# Minibinder variants against an HTH deoR-type domain-containing protein

The target is a bacterial HTH deoR-type domain-containing protein.

Target sequence: MRRADRLFQIVQILRHRRLTTAAQLAERLAVSQRTIYRDIQDLCLSGIPIEGEAGVGYLLRQEVNVPPLMFNEVELEAIQVGIRMVQTWGGKALGQAAAQALIKVEAVLPNRLKDMQSLMFSPDFYLDDAEFQFLDPLRIAARERRYCQICYRDAKEDVTERRLRPLAIYFWRGTWTLLGWCELRGDFRSFRADRIVSLECESEQFAHTPGQELADFVARMDEASREYEKAPKAD

Starting binder sequence: MTYEEKVRALKDLYDNSGNIGGEELIKRRKKVFEKIEVDLQRIGPGEYLVYAKDSDEPFLYLDDFGGMEPLFDN

All structures and outcomes here are computed predictions rather than measurements, and real binding may differ.

## Loops, helix ends and the first strand

Aspartate in place of the binder's Gly18 ranks about level with the starting design, which remains the working design. This loop glycine only grazes the target, whereas aspartate hydrogen-bonds to target Tyr152 and forms a salt bridge with Arg195. Two costs may offset this: the new charge sits near target Asp154, and binder Asp15 loses a backbone hydrogen bond to target Arg195.

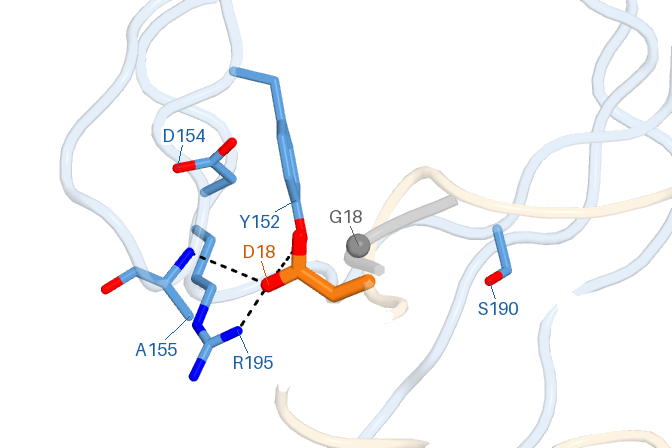
Aspartate (new, orange) in place of binder Gly18 (old, gray), with target Tyr152, Asp154 and Arg195 in blue. Dashes in these pictures mark polar contacts in a single prediction; the description keeps to bonds found in a majority of the models.

A design with valine in place of binder Glu34 and asparagine in place of Asp56 is expected to be a weaker binder. Glu34, in the second helix, rests against target Tyr228 near Glu227, and the loop residue Asp56 brushes target Lys230. The variant cannot be placed reliably on the target, so contacts cannot explain the decline.

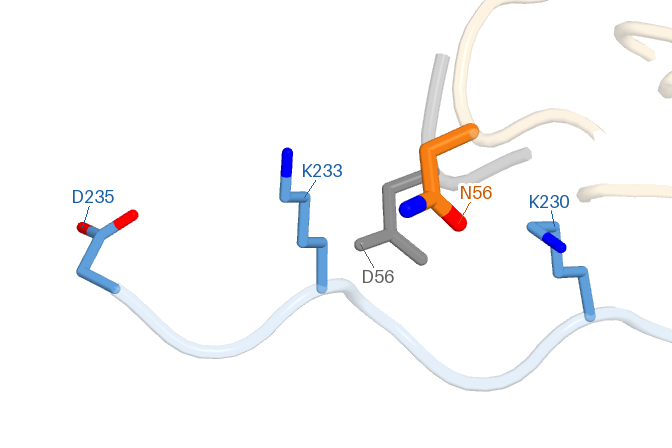
Asparagine in place of binder Asp56, with target Lys230, Lys233 and Asp235.

Aspartate in place of binder Gly18, combined with phenylalanine in place of Asp39, leaves predicted binding about the same. Asp18 again reaches target Tyr152 and Arg195, and binder Asp15 again loses its bond. On the first strand, Asp39 lies against target Lys230, and the phenylalanine ring extends this contact to Glu229, with no net benefit from the pair.

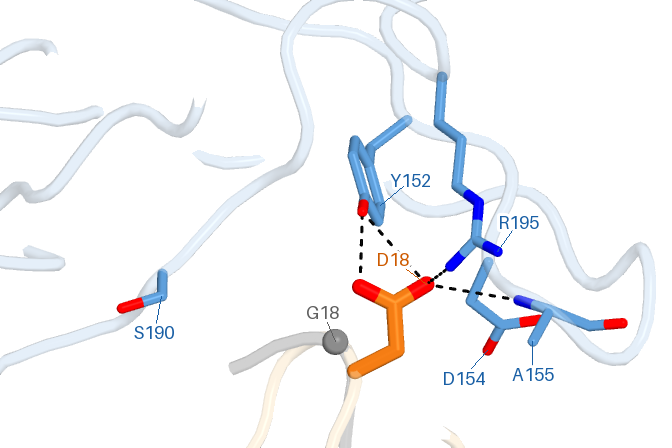
Aspartate in place of binder Gly18, with target Tyr152, Ala155 and Arg195.

Glutamate in place of Lys11, in the binder's first helix, makes little difference to the ranking. Neither side chain holds a lasting contact with the target, which probably explains why the charge reversal is tolerated.

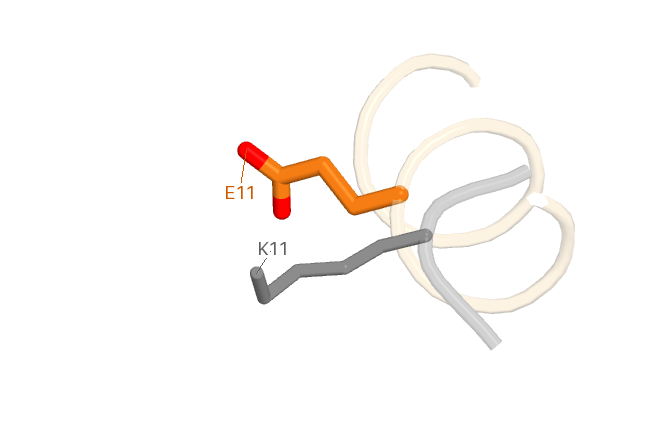
Glutamate in place of binder Lys11, with no target residue near enough to show.

## The loop between the helices and its surroundings

Leucines in place of binder Gly22 and Asp39 are together predicted to boost binding, and both enter the working design. Gly22, at the start of the second helix, hardly reaches the target. Leu22 nestles against target Phe188, Phe217, Arg220 and Met221, a largely nonpolar patch that suits its hydrocarbon side chain. Leu39 keeps the strand's contact with target Lys230 and adds Tyr228. Greater hydrophobic burial is a likely cause, though neither mutation is tested alone.

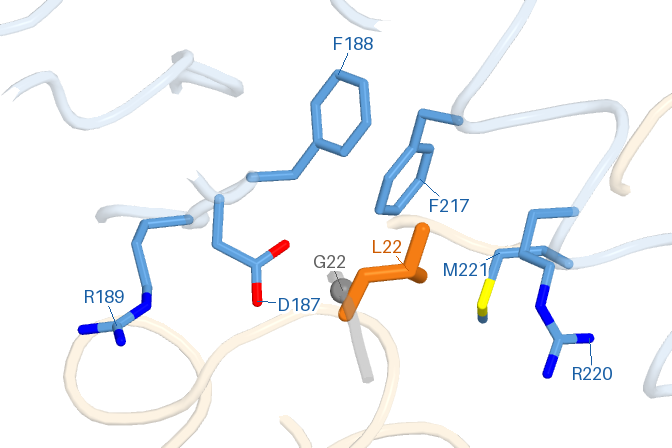
Leucine in place of binder Gly22, with target Phe188, Phe217, Arg220 and Met221.

On this background, aspartate in place of binder Gly18 ranks higher and is kept. Glycine's backbone hydrogen bonds with target Arg162 and Ser190 give way to a hydrogen bond with Tyr152 and a salt bridge with Arg195. Binder Asp15 lets go of that arginine, while binder Asn19 gains packing against target Tyr152 and hydrogen bonds to Arg189. Since the same mutation is neutral without the leucines, they may seat the loop in a way that lets aspartate pay off.

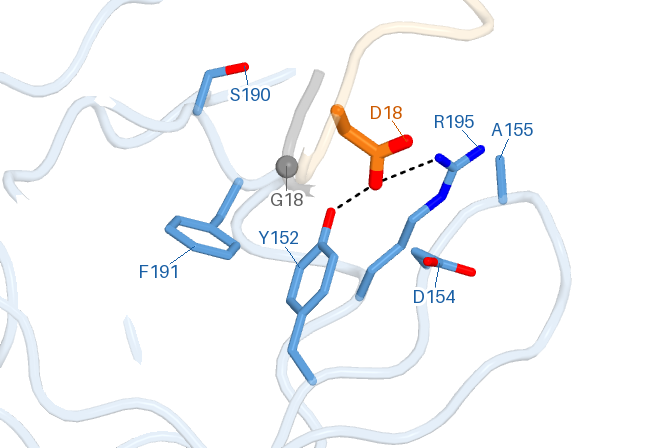
Aspartate in place of binder Gly18, with target Tyr152, Ser190 and Arg195.

Tyrosine in place of binder Asn19 is predicted to diminish binding. Asparagine fits against target Tyr152 and Phe191 and hydrogen-bonds to Arg162 and Arg189. Tyrosine preserves most of this and also reaches target Thr160, but drops the side-chain bond to Arg189, and binder Asp18 no longer packs against target Tyr152. The bulky ring may disturb a closely fitted polar network.

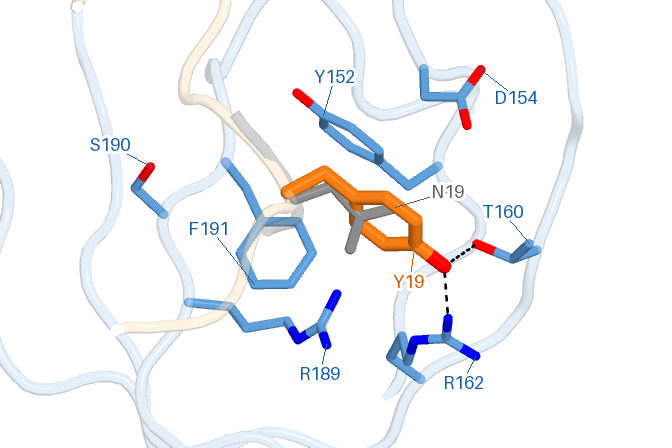
Tyrosine in place of binder Asn19, with target Tyr152, Thr160, Arg162 and Arg189.

## The second helix and the loop before it

With threonine in place of binder Leu25 and leucine in place of Glu34, the design ranks far lower than the working design. Leu25 lies against target Met221, which the shorter, more polar threonine scarcely reaches. Leu34 gives up glutamate's packing and hydrogen bond with target Tyr228, and binder Arg29 loses its bond to target Ser225. The helix seems to loosen at several points, but the two mutations cannot be judged separately.

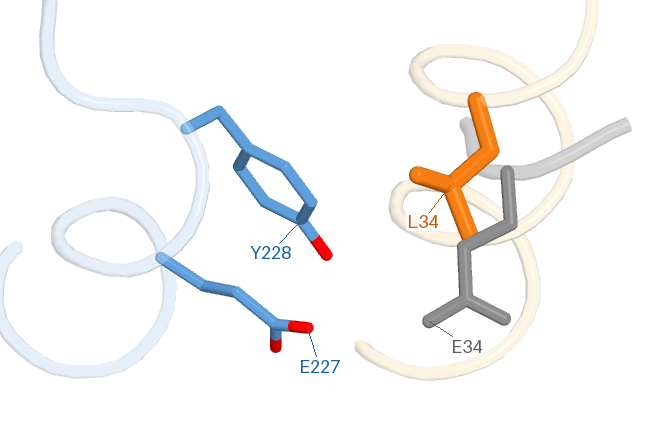
Leucine in place of binder Glu34, with target Glu227 and Tyr228.

Leucine in place of binder Lys30 is predicted to diminish binding sharply. Lysine does two jobs here, pairing its charge with target Glu227 and leaning against Tyr228. The variant has no dependable modelled position, but leucine cannot form the salt bridge, a plausible reason for the drop.

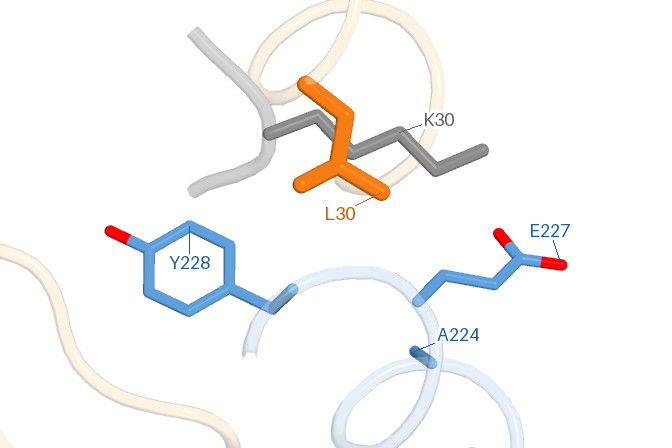
Leucine in place of binder Lys30, with target Ala224, Glu227 and Tyr228.

The design with glutamate in place of binder Arg29 is expected to be a weaker binder. Arginine stretches along target Met221 and hydrogen-bonds to Ser225, while the shorter glutamate only skims the methionine and misses the serine. Lost reach probably contributes. Farther away, binder Met68 and Glu69 also lose their bonds to target Trp172 and Arg173.

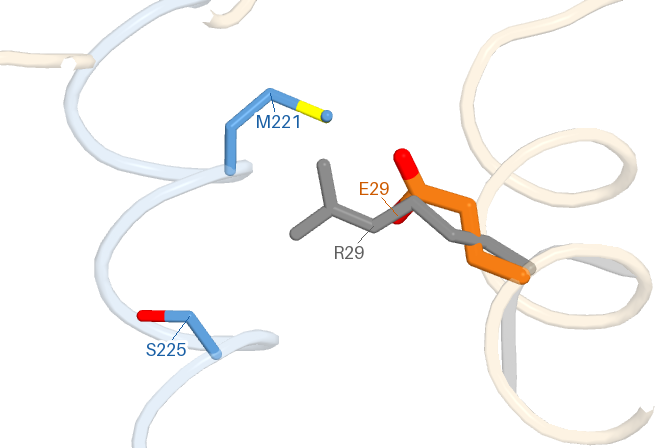
Glutamate in place of binder Arg29, with target Met221 and Ser225.

Asparagine in place of binder Asp18 ranks lower. The neutral amide abandons the hydrogen bond to target Tyr152 and the salt bridge to Arg195, turning instead to Ser190 and Arg192. Because the two side chains are nearly the same size, the comparison suggests that the negative charge matters on this background.

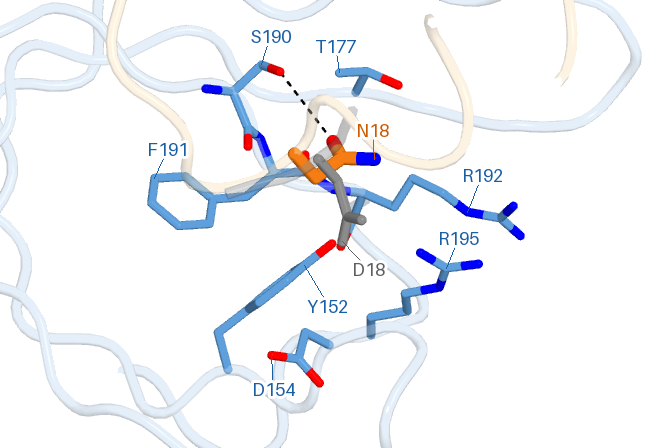
Asparagine in place of binder Asp18, with target Tyr152, Ser190, Arg192 and Arg195.

Threonine in place of binder Ser17, together with isoleucine in place of Glu34, is predicted to diminish binding. In the loop, serine's faint contact with target Ser190 disappears, and binder Asn19 stops packing against target Tyr152 and Phe191. In the helix, isoleucine merely brushes target Tyr228 and cannot supply glutamate's hydrogen bond. Either site could be responsible.

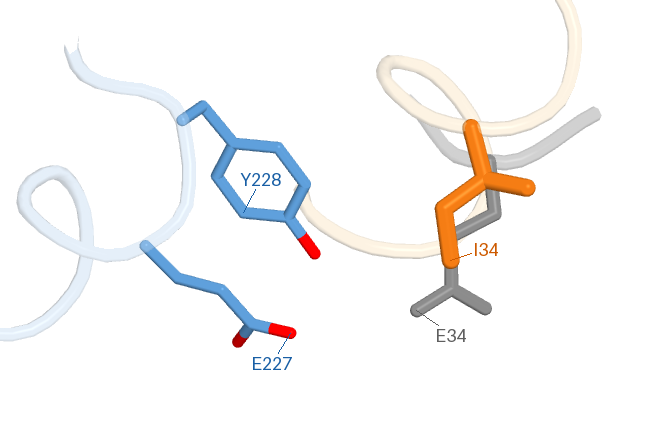
Isoleucine in place of binder Glu34, with target Glu227 and Tyr228.

Tyrosine in place of binder Arg29 is expected to give a much weaker binder. The prediction settles on no trustworthy arrangement, so the new contacts are unknown. A rigid ring may be unable to follow arginine's flexible path along target Met221 to Ser225.

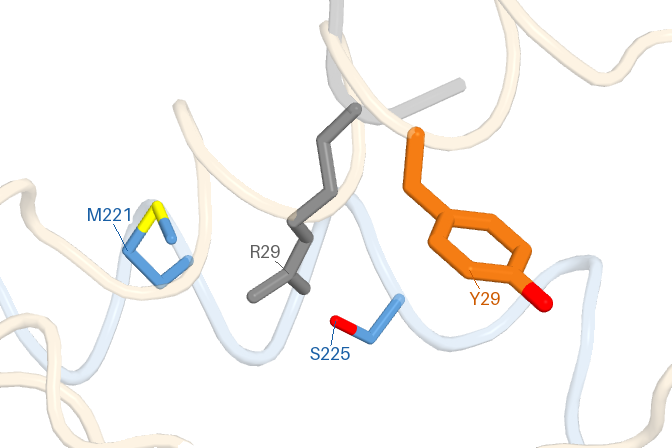
Tyrosine in place of binder Arg29, overlaid on the working design's pose, with target Met221 and Ser225.

## Around the target helix bearing Met221

Alanine in place of binder Asp64 ranks higher and joins the working design. In this loop, both residues sit against target Met221, but aspartate also brings a negative charge close to target Asp222. Alanine likely helps by removing that repulsion while keeping the contact. Binder Tyr48 gains hydrogen bonds to target Ser225 and the Asp222 backbone, and binder Asp15 pairs with target Arg173. The gain comes even though binder Leu25 and Glu34 lose their packing and Asn19 loses its bond to target Arg162.

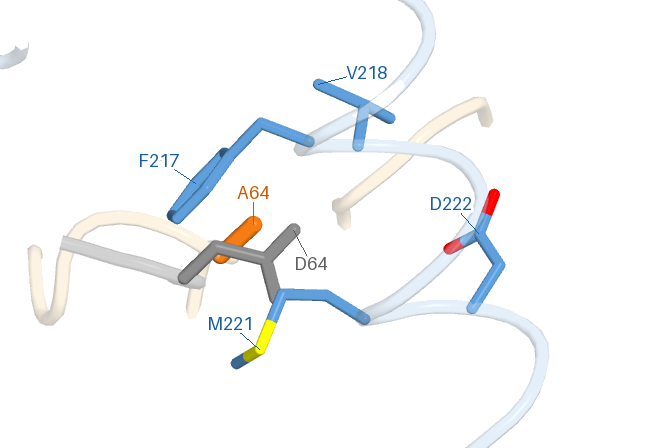
Alanine in place of binder Asp64, with target Phe217, Met221 and Asp222.

A design with tyrosine in place of binder Gly21 and phenylalanine in place of Glu34 ranks far lower. Gly21, just before the second helix, lightly touches target Asp187, Phe188 and Arg189, while Glu34 now merely sits near target Glu227. A ring at position 21 might crowd that target strand, but with paired mutations and no reliable model of the complex, this is conjecture.

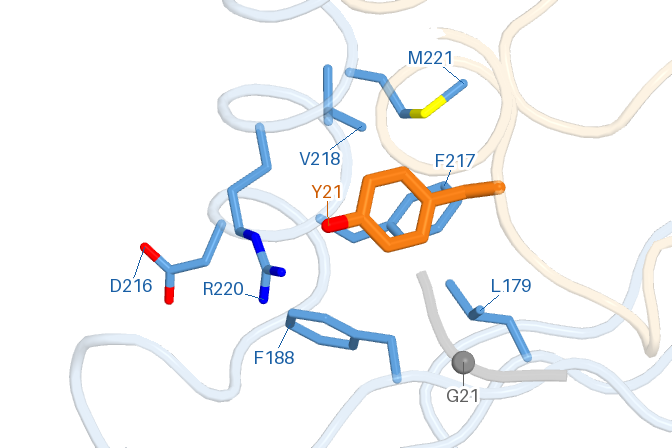
Tyrosine in place of binder Gly21, overlaid on the working design's pose, with target Phe188, Phe217 and Arg220.

Proline in place of binder Arg29 is predicted to diminish binding greatly. Arginine lies along target Met221 and hydrogen-bonds to its backbone and to Ser225. Proline cannot donate these bonds and tends to break helices. Both effects may contribute, although the variant's placement is too uncertain to tell.

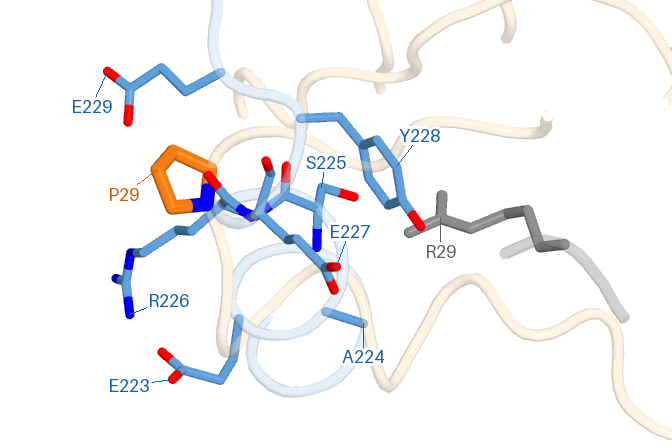
Proline in place of binder Arg29, overlaid on the working design's pose, with target Ala224, Ser225 and Tyr228.

## The whole interface

The best design carries Asp18, Leu22, Leu39 and Ala64. It ranks far higher than the start, and its interface is predicted with confidence.

Final binder sequence: MTYEEKVRALKDLYDNSDNIGLEELIKRRKKVFEKIEVLLQRIGPGEYLVYAKDSDEPFLYLDAFGGMEPLFDN

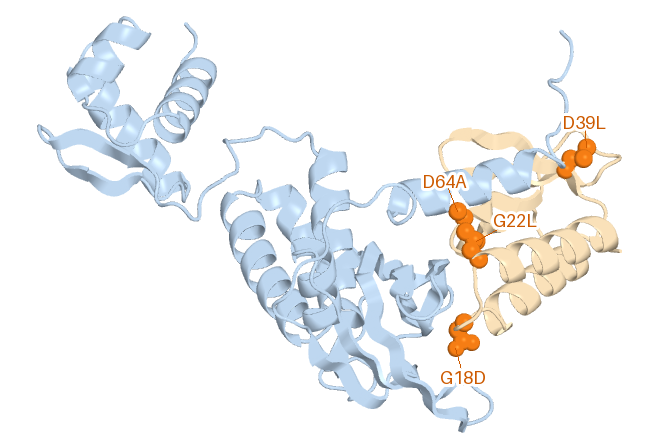
The final complex, with the target in pale blue, the binder in pale orange and side chains that differ from the start as orange spheres.

The predictions favor a compact polar loop against the target's sheet. With the leucines present, binder position 18 does best with aspartate, facing target Tyr152 and Arg195. Position 19 prefers asparagine to tyrosine, apparently for its bond to target Arg189.

Nonpolar contact is favored on either side of the second helix's charged residues. Binder Leu22 covers target Phe188, Phe217 and Met221, and binder Leu39 lies against target Tyr228 and Lys230, though the evidence supports them only as a pair. Within that helix, the predictions call for long, positive side chains: binder Arg29 for target Met221 and Ser225, and binder Lys30 for target Glu227 and Tyr228. At binder position 64, small, neutral alanine is preferred. Binder Leu40, Arg42, Tyr48 and Phe65 also carry modelled contacts but are not varied.

The predictions argue against an acid beside target Asp222, against replacing binder Arg29 with an acidic, aromatic or helix-breaking residue, and against trading Lys30 for a nonpolar one. Every design with a hydrophobic residue at binder position 34 also ranks lower, but each has a second mutation, at position 17, 21, 25 or 56, so caution there applies to the combinations.